# Reshaping a nanobody's interface with a transcriptional regulator

The starting design was a nanobody (VHH) modelled against a transcriptional regulator.

Target: MSHRTPTDILVLHAVRVLGYAETARIAARFALPAEIAAEHLLDAQARGWVSHTAFAGDSGWSLTETGKMQGERLLAAELDRYGTRAVVVQVHRDFLPHNVTVADACTAWQLAEIGIGEDTGTIDETITRLAAAAHALAELEARLVAEMDRFAGYHQRFAYALERARTDPAWITATDRDSCHRVWFEFHEDLIASLGLTR

Starting nanobody: QVQLVESGGGLVQPGGSLRLSCAASGFIFPNHDMNWYRQVPGQGLEWVTSIYADGSTDYADSVKGRFTVSRDNPKSTVSLQMNSLKPEDTGVYYCMAVSIHLPGLGHWGQGTQVTVSS

Modelled complex:
Amino acid sequence: MSHRTPTDILVLHAVRVLGYAETARIAARFALPAEIAAEHLLDAQARGWVSHTAFAGDSGWSLTETGKMQGERLLAAELDRYGTRAVVVQVHRDFLPHNVTVADACTAWQLAEIGIGEDTGTIDETITRLAAAAHALAELEARLVAEMDRFAGYHQRFAYALERARTDPAWITATDRDSCHRVWFEFHEDLIASLGLTR
Amino acid sequence: QVQLVESGGGLVQPGGSLRLSCAASGFIFPNHDMNWYRQVPGQGLEWVTSIYADGSTDYADSVKGRFTVSRDNPKSTVSLQMNSLKPEDTGVYYCMAVSIHLPGLGHWGQGTQVTVSS
């Protein structure tokens, strides 16, 4: 039986895994009503767990250090309550070799795309490496979702971005969308937050 | 739209100094770690120095003691003071920004040429 995470934890966790985002994107991350997400964000702000900042026409919510600690405490309690820590630990261990591949592929592609350095990455090579990572992500996600609902959706988002990258390579690394790299790093951040680790 | 524009490169004699600047726009500058990389002719891209969002710095061994990196968050700029320049420092210097919220993926400038030769 897959466990559901409470809404207040999901809102705080959405800020963590998105890093910096406005209320609408935070609400959408776990399919929450926008008004509910907004109320939880204001409560978290009052407690000093999140801050809202604006710069150069951009704005959004991010975690404070206290909010990061509180979020990790809440997720750790969730893992202990449902006895799911061992599964998440194993998934993180199995994730790490794939993370090296994805990080290397995305870096090589970005440098090639913008013309920095020697010509070392092609779009076809990059897509091949990321397709292997997509397959691994599907397996890792399935193990997590068997235990906890909040881990759902990473493979679908990654695969969508990868398919889009075949005709628009910006979907590999662009930061203004759910690119392959952005979804992958979000998944890594989710594992780190769940286990209270550092990168 | 994200932009990083490097300036301050040029031709300088061994033992001379240069100051590079990187002007940033289109992102939340205080939320980014800032980096300098260089492309040495015939070699790969080499990390030179970082200045983190919290103001702390780190340097490659080959430049430590000779180079000083600094940032000005209100002006969205990073500077690299390069002293006691050597022919080995010749290359294209790139500014690179990484979000503290999405590490490992960066925004790159177009680079500025530094040539150390007599």

Numbering runs sequentially along each chain, and residues belong to the nanobody unless marked as the target's. In CDR1, I28, F29 and P30 gathered around target F55, with I28 also reaching target Y20. In CDR3, H101 lay against target G19 and Y20, L102 against target F185, L105 against target Q110, T173 and H181, and H107 against target T175. The G106 backbone and framework W108 hydrogen-bonded to target Q110, while L45, Y94 and W108 together covered a hydrophobic patch of target L111, I114 and I116.

All structures, and all verdicts on whether binding rose, fell or held, were computed rather than measured. Each round altered the incumbent, the best design so far.

## CDR3 beside target F185

Round 1 swapped in P103->M, which impaired predicted binding. The proline had only grazed target H181 and F185, yet the methionine variant could not be placed reliably on the target. Proline restricts the backbone, so its value may have lain in shaping the loop.

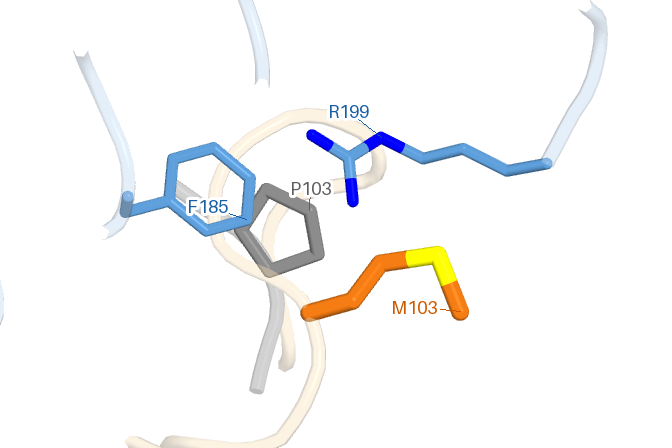
P103->M near target F185 and R199, with the old side chain gray, the new one orange and target residues blue. Only one of the repeated predictions is pictured each time, with dashes for its possible hydrogen bonds; the discussion ignores those that don't recur across predictions.

In round 2, it seemed that L102->D left computed affinity lower. Leucine had rested against target F185, whereas aspartate yielded no dependable binding geometry. A charged carboxylate was probably a poor partner for that nonpolar ring.

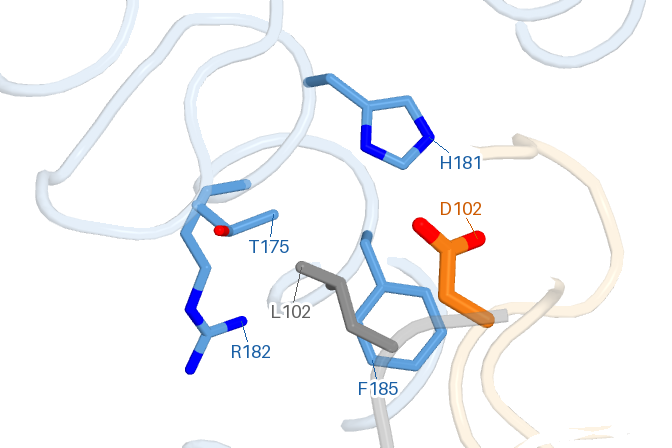
L102->D with target T175, H181, R182 and F185.

## The loops around target Y20 and F185

With I28->V and G104->F together in round 3, the modelled complex stayed about as strong as before. Valine kept isoleucine's contacts with target Y20 and F55 and added target D58. Glycine had brushed target T107, while phenylalanine reached target F185 and R199. The extra contact brought no net benefit, and neither replacement was kept.

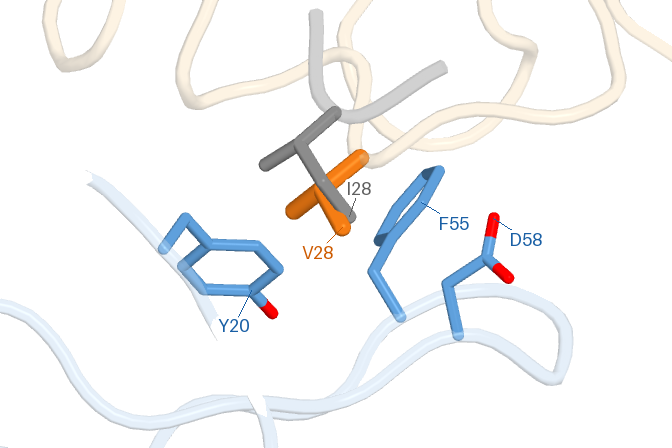
I28->V with target Y20, F55 and D58.

Judged against the incumbent, N31->F in round 4 conferred no clear change in predicted binding. The ring settled against target Y20, which asparagine had scarcely reached. The contacts did not explain why this earned nothing, and N31 stayed.

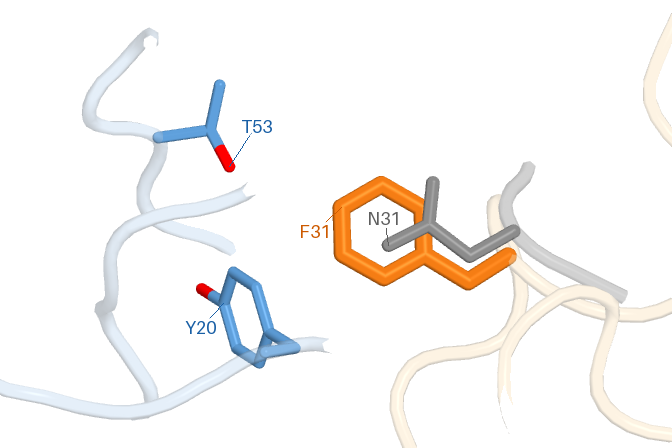
N31->F beside target Y20 and T53.

The P103->D variant of round 5 was predicted to bind worse. Proline's light touch on target H181 and F185 again gave way to an uncertain placement. Since a nonpolar and an acidic side chain had both fared poorly, the loss of proline was the likelier cause.

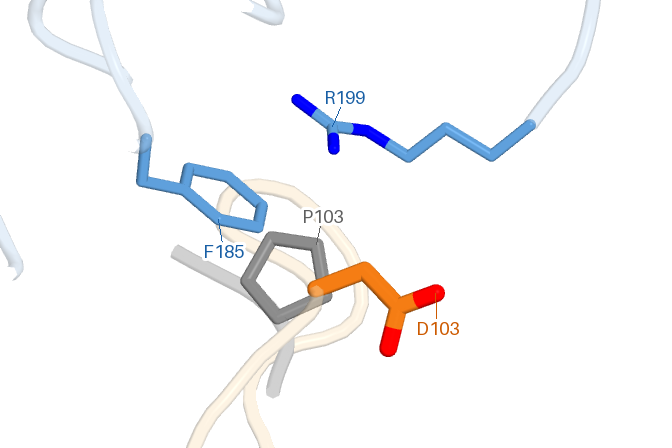
P103->D near target F185 and R199.

When F27->M and H101->F were made in round 6, computed recognition of the target improved, and both entered the incumbent. Position 27 only skimmed target F55 before and after. F101 kept histidine's contacts with target G19 and Y20 and added target S62. A less polar ring may have suited that surface, although the paired change left the credit unassigned.

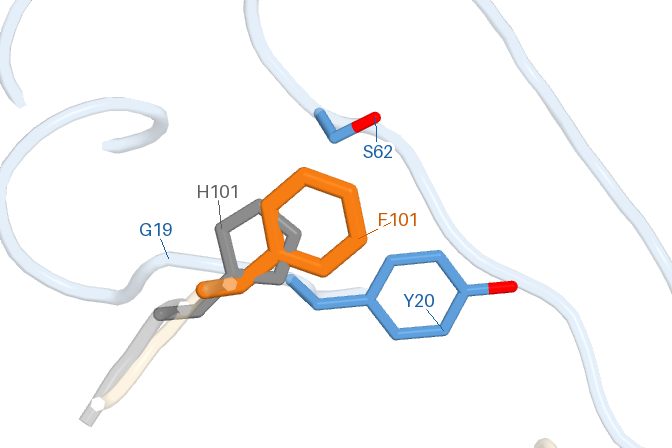
H101->F with target G19, Y20 and S62.

## CDR3 along target T175 and H181

Round 7 put G104->Q and L105->P into the new incumbent and severely impaired predicted binding. G104 had lightly touched target H181, and L105 had lain against target C106, T107, T173 and H181. The variant found no trustworthy position. Removing a flexible glycine and adding a rigid proline could each have distorted the loop.

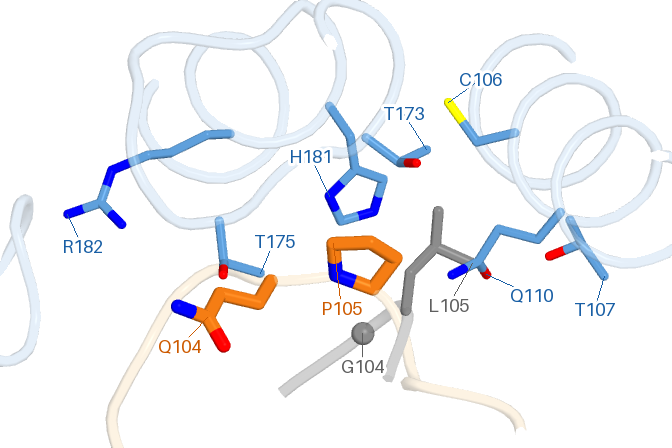
G104->Q and L105->P amid target C106, T107, Q110, T173, T175, H181 and R182.

In round 8, H107->N appeared to leave modelled affinity higher, and it was carried forward. Asparagine preserved the hydrogen bond to target T175 while giving up histidine's packing there. Elsewhere, Q39 gained contact with target I116 and Y94 with target I114, while L105 traded target C106, T107 and T173 for target T175. The smaller polar side chain may have let the nanobody settle more favorably.

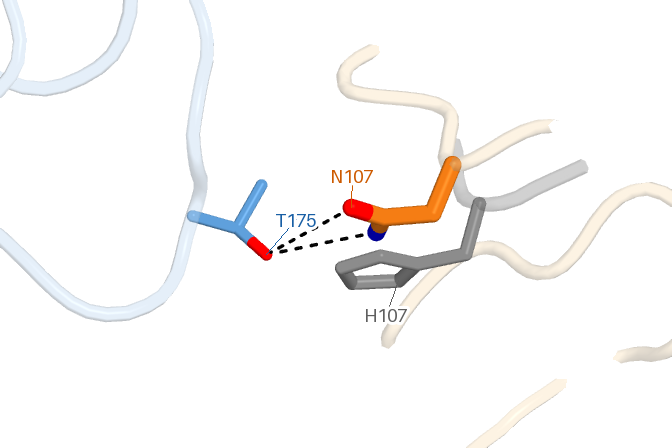
H107->N beside target T175.

## The aromatic patch at target F55 and Y20

Owing to F29->I in round 9, the modelled complex weakened. Isoleucine still met target F55, as phenylalanine had, but a branched aliphatic group probably matched that ring less well.

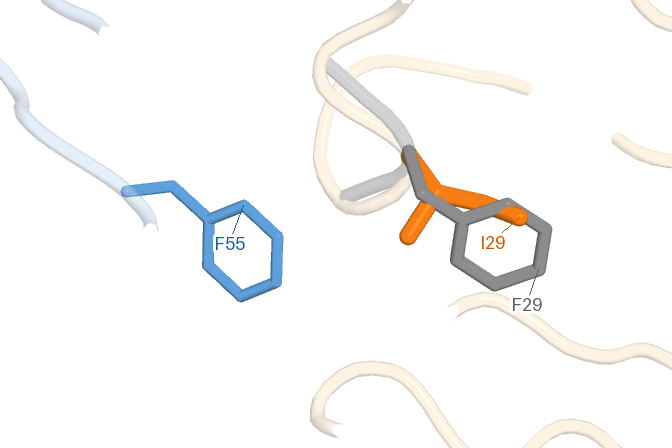
F29->I beside target F55.

Compared with the same incumbent, F29->L in round 10 conferred diminished predicted binding. Leucine made only glancing contact with target F55, further suggesting that hydrophobicity alone could not stand in for the flat phenyl ring.

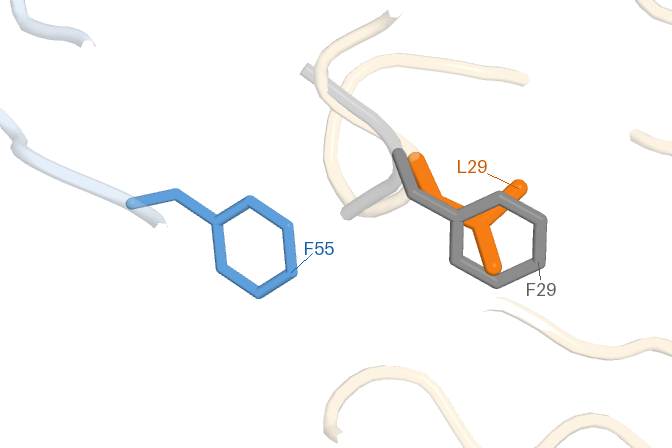
F29->L beside target F55.

The F101->L variant of round 11 was expected to bind far worse. Leucine held on to target Y20 but lost target G19 and S62. The rearrangement of round 8 also reversed: Q39 and Y94 lost their added contacts, and L105 returned to its earlier partners. A ring at 101 therefore seemed to help seat the whole nanobody.

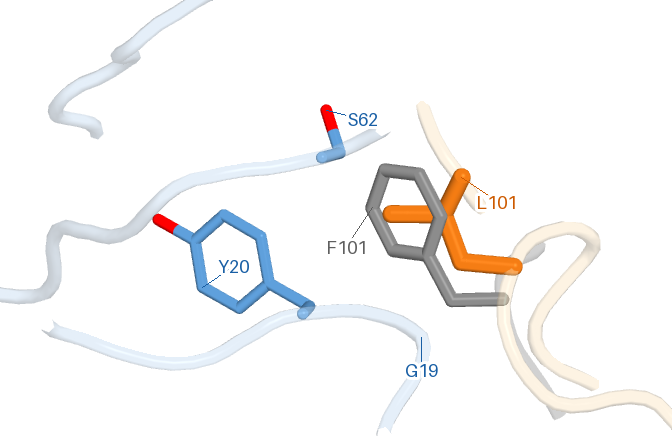
F101->L with target G19, Y20 and S62.

## Loop contacts with target H181, F185 and F55

With L102->Y made in round 12, predicted recognition continued essentially unaltered. Tyrosine leaned on target R182 and F185 just as leucine did in the incumbent, while L105 exchanged target T175, R182 and F185 for target Q110 and T173. Position 102 apparently accepted either bulky side chain, unlike the earlier aspartate. Leucine was retained.

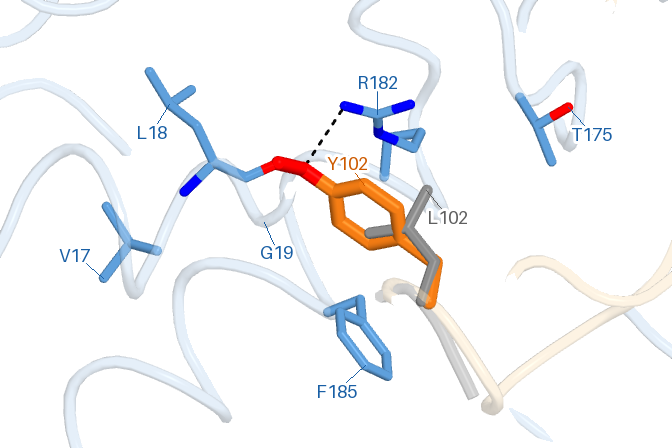
L102->Y amid target V17, L18, G19, T175, R182 and F185.

Swapped into the incumbent in round 13, P30->H and P103->A sharply reduced computed binding. P30 had rested on target F55, but histidine found no lasting partner. Alanine kept the contact that P103 by then made with target F185. Also lost were the contacts of Q39 with target I116 and L102 with target R182, along with the hydrogen bond from N107 to target T175. Either proline might have been bracing its loop, and their effects could not be separated.

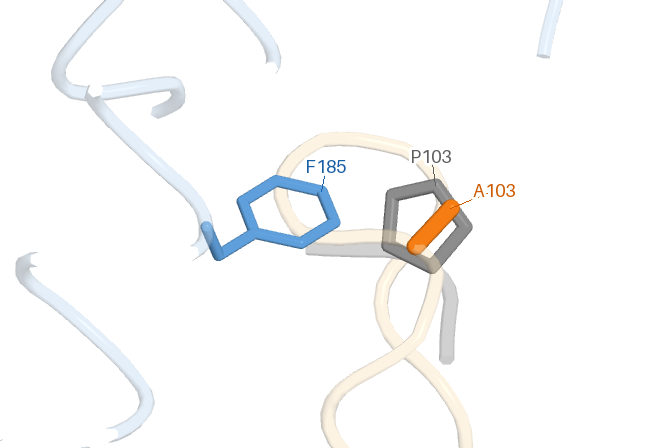
P103->A beside target F185.

In round 14, L105->P alone left predicted affinity far lower. Leucine had spanned target T175, H181, R182 and F185. Proline kept only H181 of these and met target C106 and Q110 instead. Its short ring probably sacrificed reach while constraining the backbone, which may have been enough to explain round 7 as well.

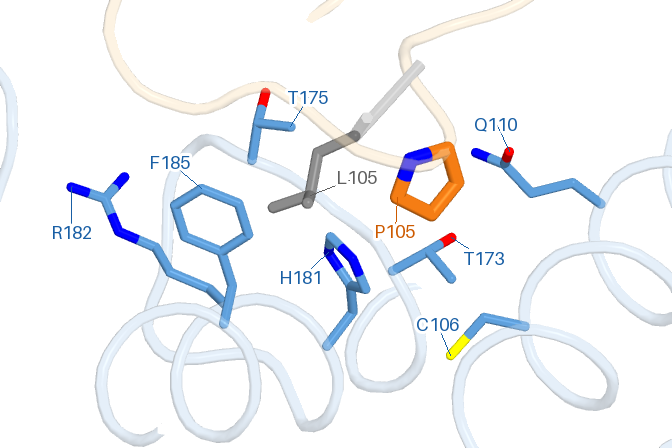
L105->P amid target C106, Q110, T173, T175, H181, R182 and F185.

Owing to F29->W in round 15, the modelled complex weakened greatly. Tryptophan still lay against target F55, so the contacts alone did not account for the drop. Together with isoleucine and leucine, it suggested that this position needed phenylalanine's particular size and shape.

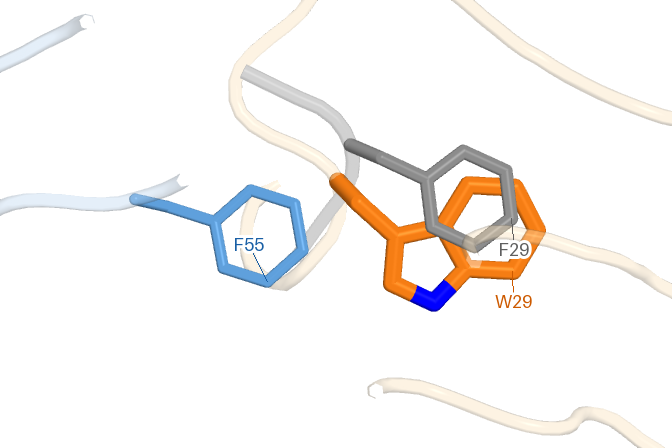
F29->W beside target F55.

## The base of CDR3 at target Q110

Judged against the incumbent, G106->K in round 16 conferred improved predicted binding and was kept. The backbone hydrogen bond to target Q110 persisted, and W108 regained a hydrogen bond to the same residue that had lapsed since the start. The lysine side chain had no evident partner, so the benefit may have come from steadying a flexible backbone.

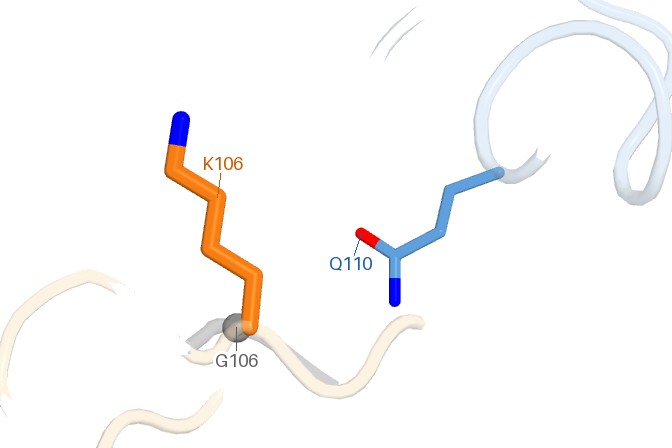
G106->K beside target Q110.

## The whole interface

The best design carried F27->M, H101->F, G106->K and H107->N, and was predicted to bind far better than the start, in a confidently modelled complex.

Final nanobody: QVQLVESGGGLVQPGGSLRLSCAASGMIFPNHDMNWYRQVPGQGLEWVTSIYADGSTDYADSVKGRFTVSRDNPKSTVSLQMNSLKPEDTGVYYCMAVSIFLPGLKNWGQGTQVTVSS

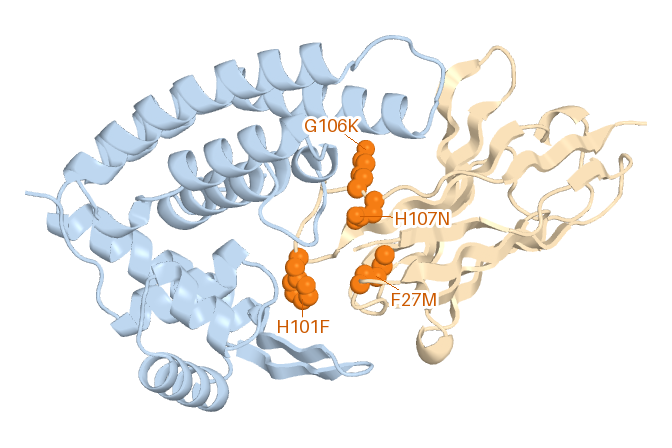
The final complex, with the target pale blue, the nanobody pale orange and side chains that differ from the start as orange spheres.

In CDR3, the predictions favored phenylalanine at 101 against target G19, Y20 and S62, followed by leucine or tyrosine at 102, proline at 103 and leucine at 105 around the target helix bearing H181, R182 and F185. They preferred lysine to glycine at 106, where the backbone bonded to target Q110, and a compact hydrogen-bonding asparagine at 107 for target T175. Framework Q39, L45, Y94 and W108, never varied, covered the target's surface at Q110, L111, I114 and I116, and the Q1 backbone bonded to target D176.

In CDR1, the favored designs set I28 and P30 against target F55 and kept phenylalanine at 29, although F29 was not among the final model's main contacts. Extra rings at 31 or 104, the latter tried only in a pair, brought no evident gain. The predictions argued against aspartate at 102, leucine at 101, proline at 105, aliphatic or larger side chains at 29, and giving up P103, whether alone or together with P30.